Target, an endonuclease from Gammaproteobacteria (possibly one domain of it): MNTIIKKEVPQKTWFVYIILGTDGNYYTGITTDVQRRWQEHCGANGKSLGAKYFRGRKPLQLVYVESQLNRSGATKRECQIKKLSKSHKQELIIQKLNQIAKFPSIKSIR

Starting minibinder, 85 residues: MTTRRRFRLTNADFGAATADAILTAEEDDETDRLYMEVELINPDPAYIAAADVFMEEAANPGGFESIDDIADYFGEDADQEELPQ

Here is the predicted structure of the unmutated complex.
């Protein structure tokens, strides 16, 4: 049982994302690799670190992606999005700020 | 800024192992570091090595990236102090 510290790395692009679940509800998260995180939530490629939220329901569709400079910015944005009502999240999804078009391979898989 | 959370986990899923545990996680928002430490509570000796492997894999690049990832993974198995119920 050990202390594990990730080494400092050059600044990475972080993303805030929203997944529509099969139950019609939204899941918000952050990551540095949207394709990997999507696959984890889907339970693909063997062992998965996906959210327990998706064990009783499946990820239906990745619907929102927004880049952030670092984890602090992504975390702040995630918190803001989590406070939105379902209808306000639906409004957010259709805005130009949504960078989902940059991730077509993820969208087309499902 | 440093954000620290402690998770009291009951019968938690460590991949090939299950165990009760206390997991402490710390984010440094300035450096994007994530620190994790787990203490297994009265573990089945057959599962100790598997739990260690799980925790090392979860801490490598491409594993957990944030406290929210940890909280979301352990979800319903977590105590209510600093975790979603």
């Amino acid at each position: 049982m050990n202390t594990i510290i990730k080494k400092e790395v050059p600044q990475k692009t972080w993303f805030v994302y929203i997944i529509l679940g099969t139950d019609g509800n939204y899941y918000t998260g952050i990551t540095t690799d949207v394709q990997r995180r999507w696959q984890e939530h889907c339970g693909a490629n063997g062992k998965s670190l996906g959210a327990k939220y998706f064990r009783g329901r499946k990820p239906l569709q990745l619907v929102y992606v927004e880049s952030q400079l670092n984890r602090s910015g992504a975390t702040k944005r995630e918190c803001q999005i989590k406070k939105l009502s379902k209808s306000h999240k639906q409004e957010l999804i259709i805005q130009k700020l949504n960078q989902i078009a940059k991730f077509p391979s993820i969208k087309s898989i499902r | 800024m440093t954000t620290r959370r402690r998770f009291r986990l009951t019968n938690a899923d460590f991949g090939a192992a299950t165990a009760d545990a206390i997991l402490t996680a710390e984010e440094d928002d300035e450096t994007d570091r994530l620190y994790m430490e787990v203490e297994l509570i009265n573990p089945d000796p057959a599962y100790i090595a598997a739990a260690d492997v799980f925790m090392e894999e979860a801490a490598n690049p491409g594993g957990f990236e944030s406290i929210d990832d940890i909280a979301d993974y352990f979800g319903e198995d977590a105590d209510q102090e600093e975790l979603p119920q």

The site on the target combines basic residues (Arg36, Arg37, Lys52, Arg71), a strand surface around Trp14, Tyr27 and Thr31, and a loop bearing Leu49. All structures and binding outcomes described here come from computation, and none has been measured. Each design is compared with the parent, the best design so far, which changes only where stated.

Design 1 is A59E+D69W. Binder Ala59 has no stable target contact, while Asp69 forms a salt bridge with target Arg37. Predicted affinity falls sharply, and no reliable pose emerges. Tryptophan cannot replace that charge pairing, a plausible cause, although Glu59 may contribute.

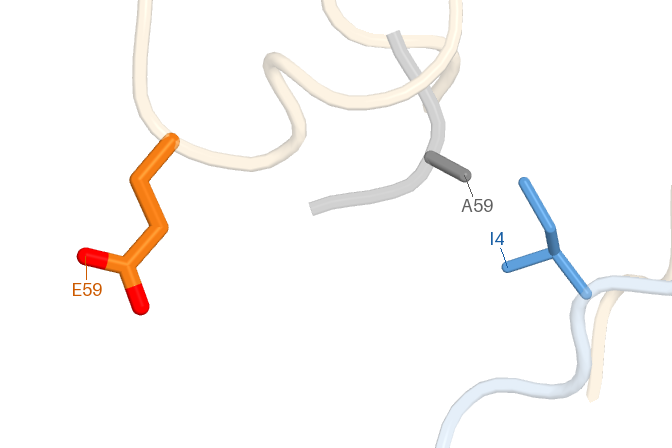
A59E overlaid on the parent pose near target Ile4, with the old side chain gray, the new one orange and target residues blue. The close-ups each come from a single predicted structure, whose polar contacts are dashed; the text follows the consensus of the predictions, so the two can differ.

Design 2, E27A+F64Q, alters binder Glu27, which lies against target Arg71, and Phe64, which rests on target Leu49. Predicted binding is greatly reduced, and the binder's placement becomes uncertain. Alanine gives up an acid beside an arginine and glutamine puts a polar group against a leucine; either could be responsible.

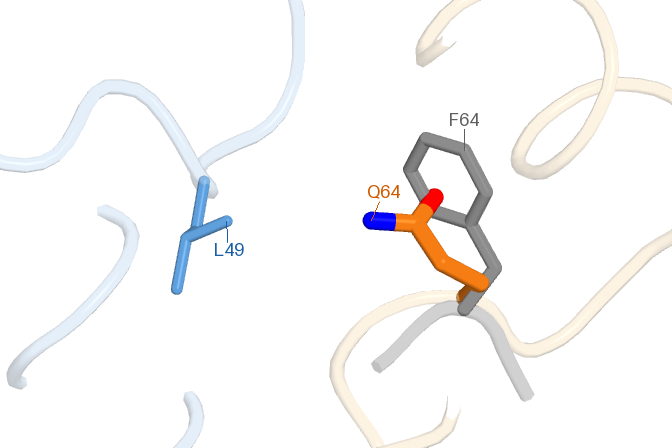
F64Q beside target Leu49.

In design 3, M36V+Y73L, binder Met36 starts without a steady partner, whereas Tyr73 contacts target Leu49 and hydrogen-bonds through its backbone to Arg55. The design scores below the parent. Leu73 keeps Leu49 but loses Arg55, and Val36 pairs backbones with target Lys7. The binder shifts, gaining contacts with target Asn70 and Arg36 but separating its Phe64 from Leu49 and its Glu65 from Arg71, losses that may outweigh the gains.

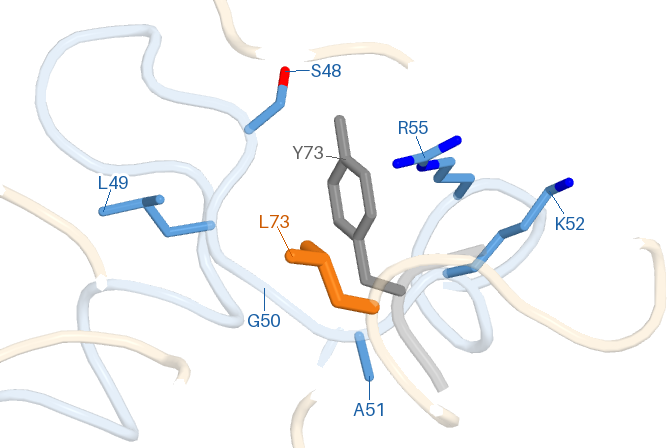
Y73L with target residues Ser48 to Lys52 and Arg55.

Design 4, N60D, changes a binder loop asparagine that has no lasting contact with the target. Predicted affinity falls steeply, with no dependable pose. The contacts do not explain this; the added charge may disturb the loop leading to binder Phe64 and Glu65.

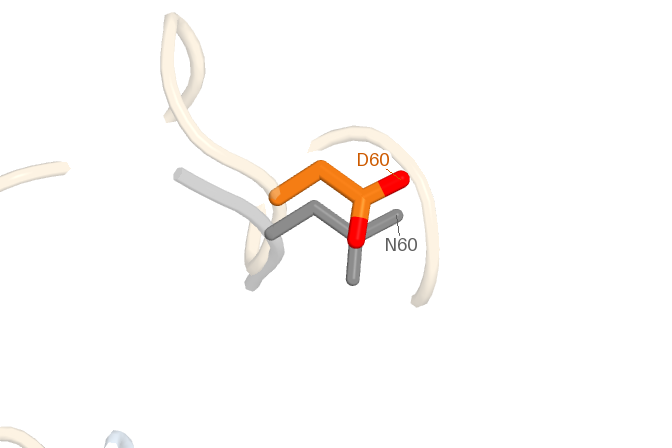
N60D overlaid on the parent pose, with no target residue near enough to draw.

Design 5 replaces the same non-contacting asparagine through N60P. It scores far below the parent and cannot be placed reliably. Since both a close mimic and a rigid ring are costly, asparagine may have a specific role in shaping this loop.

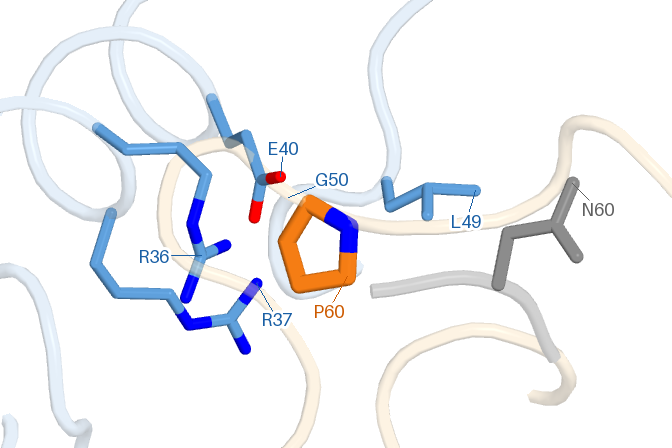
N60P overlaid on the parent pose near target Arg36, Arg37, Glu40, Leu49 and Gly50.

Design 6 is D72Q. In the binder's second helix, Asp72 hydrogen-bonds to target Tyr27, fits against Tyr27 and Ala51, and pairs backbones with Lys52. Predicted binding is strongly reduced, leaving the pose unresolved. Glutamine is longer and neutral, so the position probably calls for a short carboxylate that can accept a bond from the tyrosine hydroxyl.

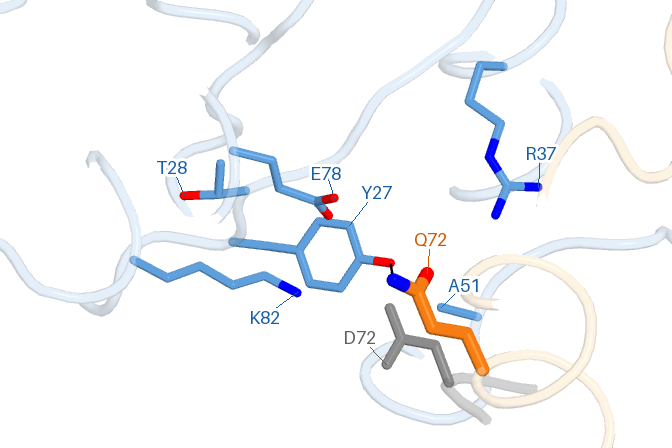
D72Q with target Tyr27, Arg37, Ala51 and Lys82.

Design 7, E65Q, concerns a binder loop glutamate that nestles against target Trp14, hydrogen-bonds to Thr31 and Thr32, and forms a salt bridge with Arg36, while its backbone bonds to Arg71. Predicted affinity falls by a wide margin, and no convincing complex forms. Glutamine has nearly the same shape, which points to the charge and hydrogen-bond acceptors of the carboxylate as the important features.

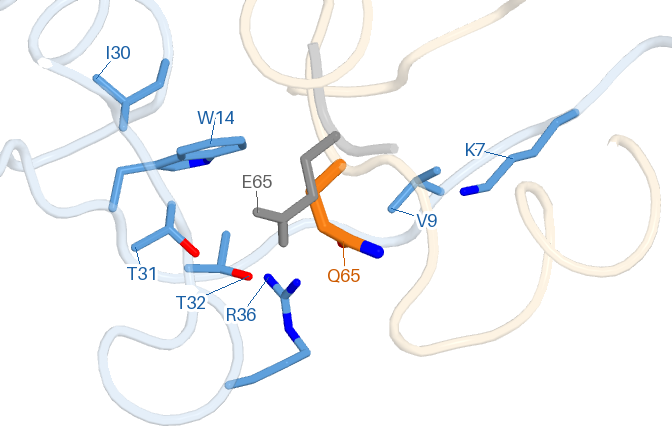
E65Q with target Trp14, Thr31, Thr32 and Arg36.

Design 8, M36S+V38W, changes two residues of the binder's fifth strand, neither in steady contact with the target. The pair scores far below the parent, without a trustworthy pose. No lost contact accounts for this, though such large changes in size could upset the binder's own packing.

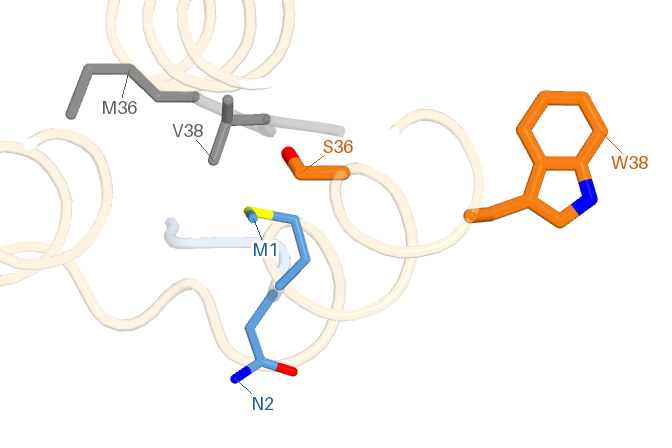
M36S+V38W overlaid on the parent pose near target Met1 and Asn2.

Design 9 is E76D+D77M. Binder Glu76 has no regular partner, and its loop neighbor Asp77 forms a salt bridge with target Lys52. Predicted binding is much reduced, and the model settles on no pose. Methionine removes a charge beside the lysine, but its effect cannot be separated from that of shortening Glu76.

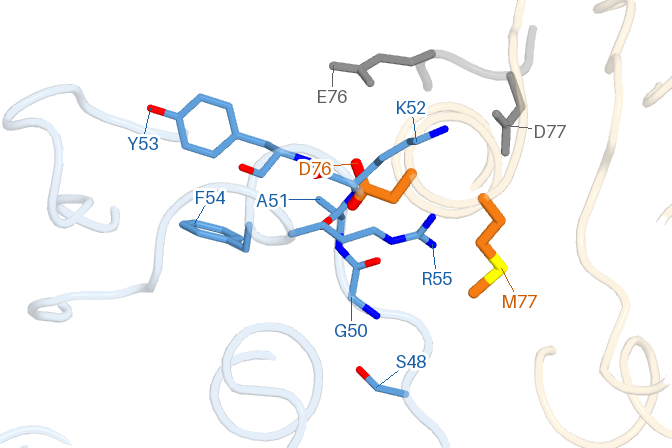
E76D+D77M overlaid on the parent pose near target Lys52, Tyr53 and Arg55.

In design 10, G63V+D72F, binder Gly63 only grazes target Arg36 and Leu49, while Asp72 engages Tyr27, Ala51 and Lys52. Predicted affinity falls heavily, and the placement is again uncertain. Phenylalanine cannot make the hydrogen bond to Tyr27, consistent with the preference suggested by D72Q, and valine may also restrict the loop.

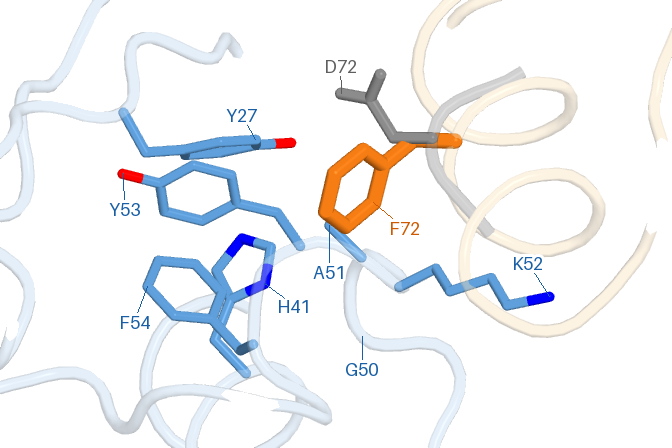
D72F overlaid on the parent pose near target Tyr27, His41, Ala51 and Lys52.

Design 11, L34F+F54W, enlarges binder Leu34, which brushes target Arg71, and Phe54, which leans on target Leu49. Predicted binding is essentially unchanged, and the parent stays. Both new residues keep those contacts. The pose shifts, bringing binder Glu57 against Leu49 but breaking the backbone bonds from binder Asp28 and Arg33 to Arg71, so gains and losses may cancel.

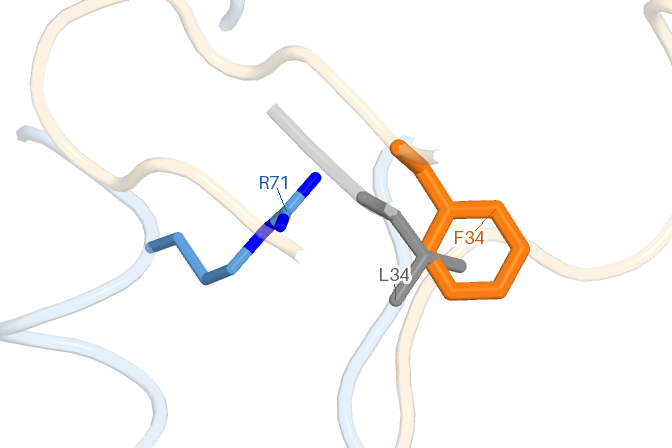
L34F beside target Arg71.

Design 12, E57D, shortens a glutamate in the binder's first helix that forms a salt bridge with target Lys47. It scores far below the parent and yields no reliable pose. The charge is preserved, so the likely causes are shorter reach or aspartate's poorer fit to a helix.

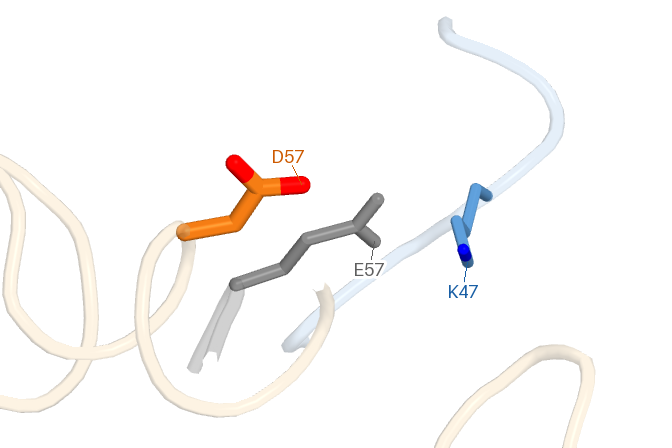
E57D beside target Lys47.

Design 13, D28N, neutralizes a binder strand residue whose backbone hydrogen-bonds to target Arg71. Predicted affinity holds about level, and the substitution is not kept. The bond survives a shift in pose, as is reasonable for an interaction that does not use the side chain.

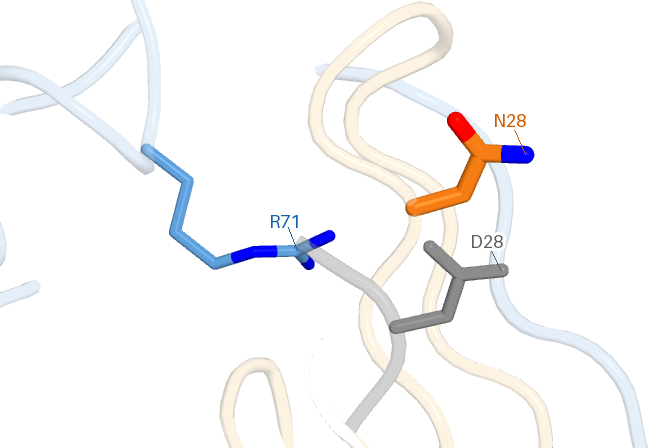
D28N beside target Arg71.

Design 14 is E27W+Y73F. Binder Glu27 adjoins target Arg71, and Tyr73 touches target Leu49 and Arg55. Predicted binding is severely reduced, with no well-defined pose. Tryptophan trades the acid for a bulky ring and phenylalanine drops a hydroxyl; the pairing leaves open which matters more.

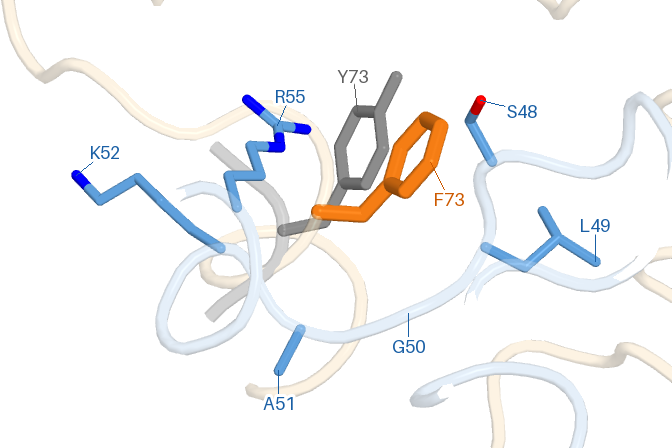
Y73F with target residues Ser48 to Lys52 and Arg55.

Design 15, R33M, replaces an arginine in the binder's fifth strand whose backbone hydrogen-bonds to target Arg71. Predicted affinity rises, and this design becomes the parent. Met33 retains the bond and adds side-chain packing against target Glu8. A flexible, neutral residue probably suits this spot better than a positive charge near target Lys6, Lys7 and Arg71.

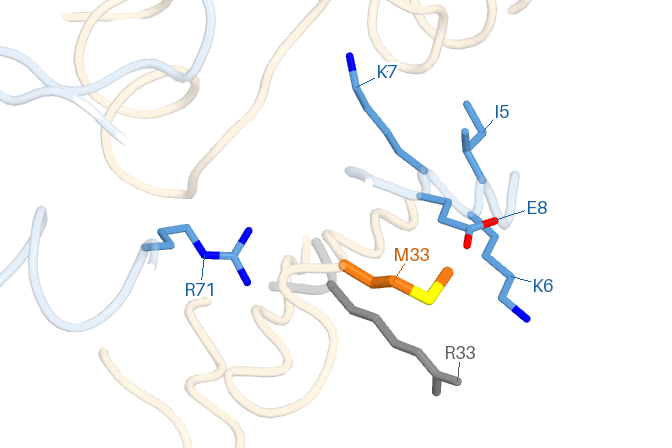
R33M with target residues Ile5 to Glu8 and Arg71.

Design 16 is M55E, in the binder's first helix, where the parent's methionine lies against target Ile5. It scores far below the parent, and the binder cannot be positioned with confidence. Placing a carboxylate against a hydrocarbon side chain is a likely reason.

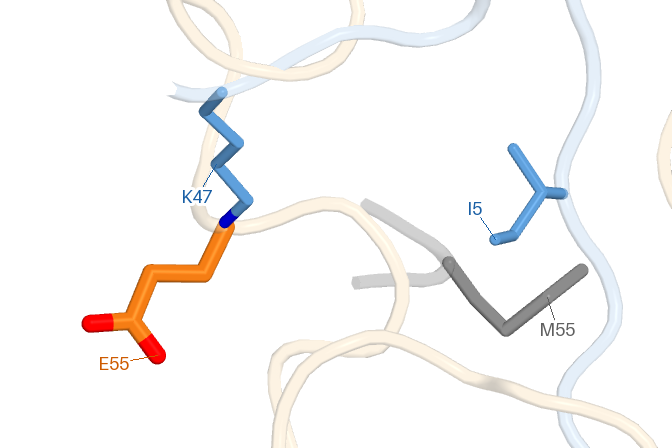
M55E overlaid on the parent pose near target Ile5 and Lys47.

In design 17, E37D+A58V, binder Glu37 starts against target Ile4, and Ala58 scarcely reaches target Leu49. Predicted binding is improved, and both substitutions join R33M in the new parent. Val58 contacts target Ile5 and Leu49, while Asp37 only skims Asn2, Thr3 and Ile4. Binder Met33, Tyr35 and Met36 gain packing on target Lys7, Ile4 and Ile5, respectively, although the salt bridge from binder Asp77 to Lys52 is lost. Fuller hydrophobic packing is a plausible explanation, but neither substitution is tested alone.

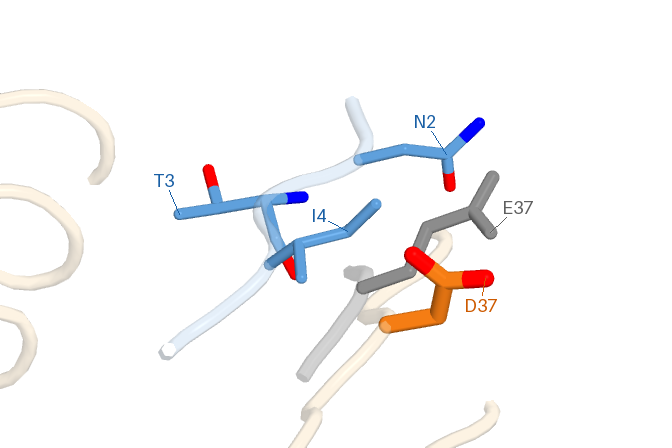
E37D beside target Asn2, Thr3 and Ile4.

Design 18, T31Y+D52Y, changes binder Thr31, which lightly touches target Val9, and Asp52, which sits against target Met1. Predicted affinity falls far below the parent's, and no dependable pose remains. One or both rings may be too large for the space along the target's N-terminal segment.

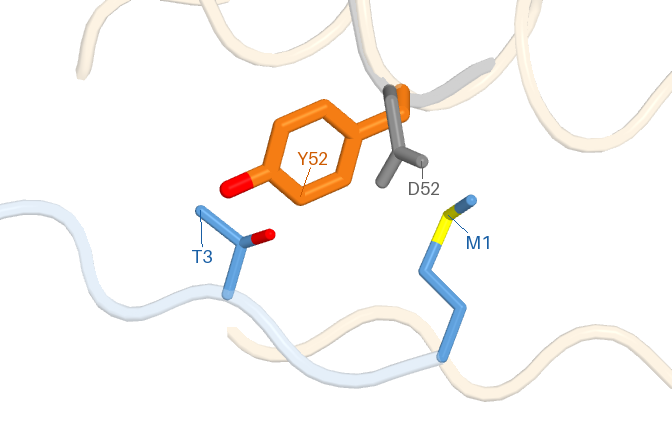
D52Y overlaid on the parent pose near target Met1 and Thr3.

Design 19 is E27R+E39V. In this parent, binder Glu27 forms a salt bridge with target Arg71, and Glu39 just reaches target Met1 and Asn2. Predicted binding is greatly reduced. Arg27 still lies against Arg71, now pairing like charges, and Val39 has no steady partner. Binder Met33 loses target Lys7 and Arg71, and binder Asp52 loses Met1. Repulsion is a likely contributor, though every design that replaces Glu27 also carries another substitution.

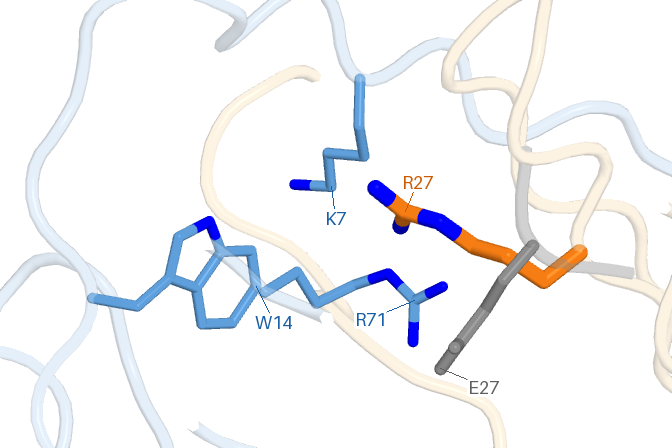
E27R with target Lys7, Trp14 and Arg71.

The best design overall is design 17, which carries R33M+E37D+A58V and whose predicted binding is greatly improved over the start: MTTRRRFRLTNADFGAATADAILTAEEDDETDMLYMDVELINPDPAYIAAADVFMEEVANPGGFESIDDIADYFGEDADQEELPQ

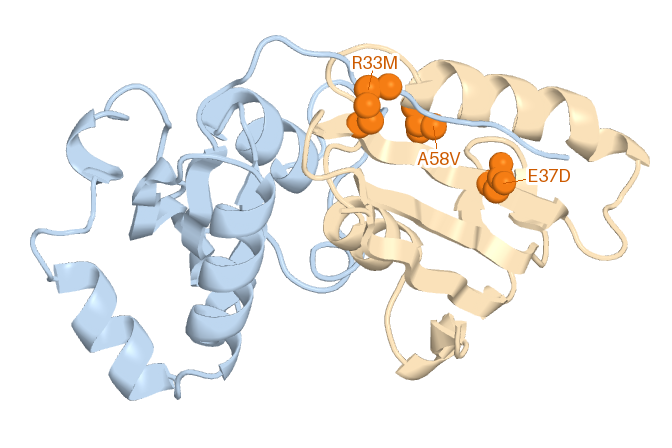
The final complex, with the target pale blue, the binder pale orange and side chains that differ from the start as orange spheres.

The predictions favor a binder that meets this target's basic and hydrogen-bonding groups with carboxylates of the right length. The clearest cases are Glu65 against target Thr31, Thr32 and Arg36, Asp72 against target Tyr27, and Glu57, which starts out paired with target Lys47. Double substitutions give weaker support to Glu27 facing target Arg71 and Asp69 facing target Arg37.

Elsewhere the predictions favor nonpolar packing. Binder Phe54, Val58, Phe64 and Tyr73 gather around target Leu49, while Met33, Tyr35, Met36, Met55 and Val58 line the target's N-terminal segment from Thr3 to Glu8. The changes to avoid are neutralizing Glu65 or Asp72, shortening Glu57, making position 55 acidic and replacing Asn60, even though it has no steady target contact. A positive charge at binder position 27 or 33, near target Arg71, also appears unfavorable.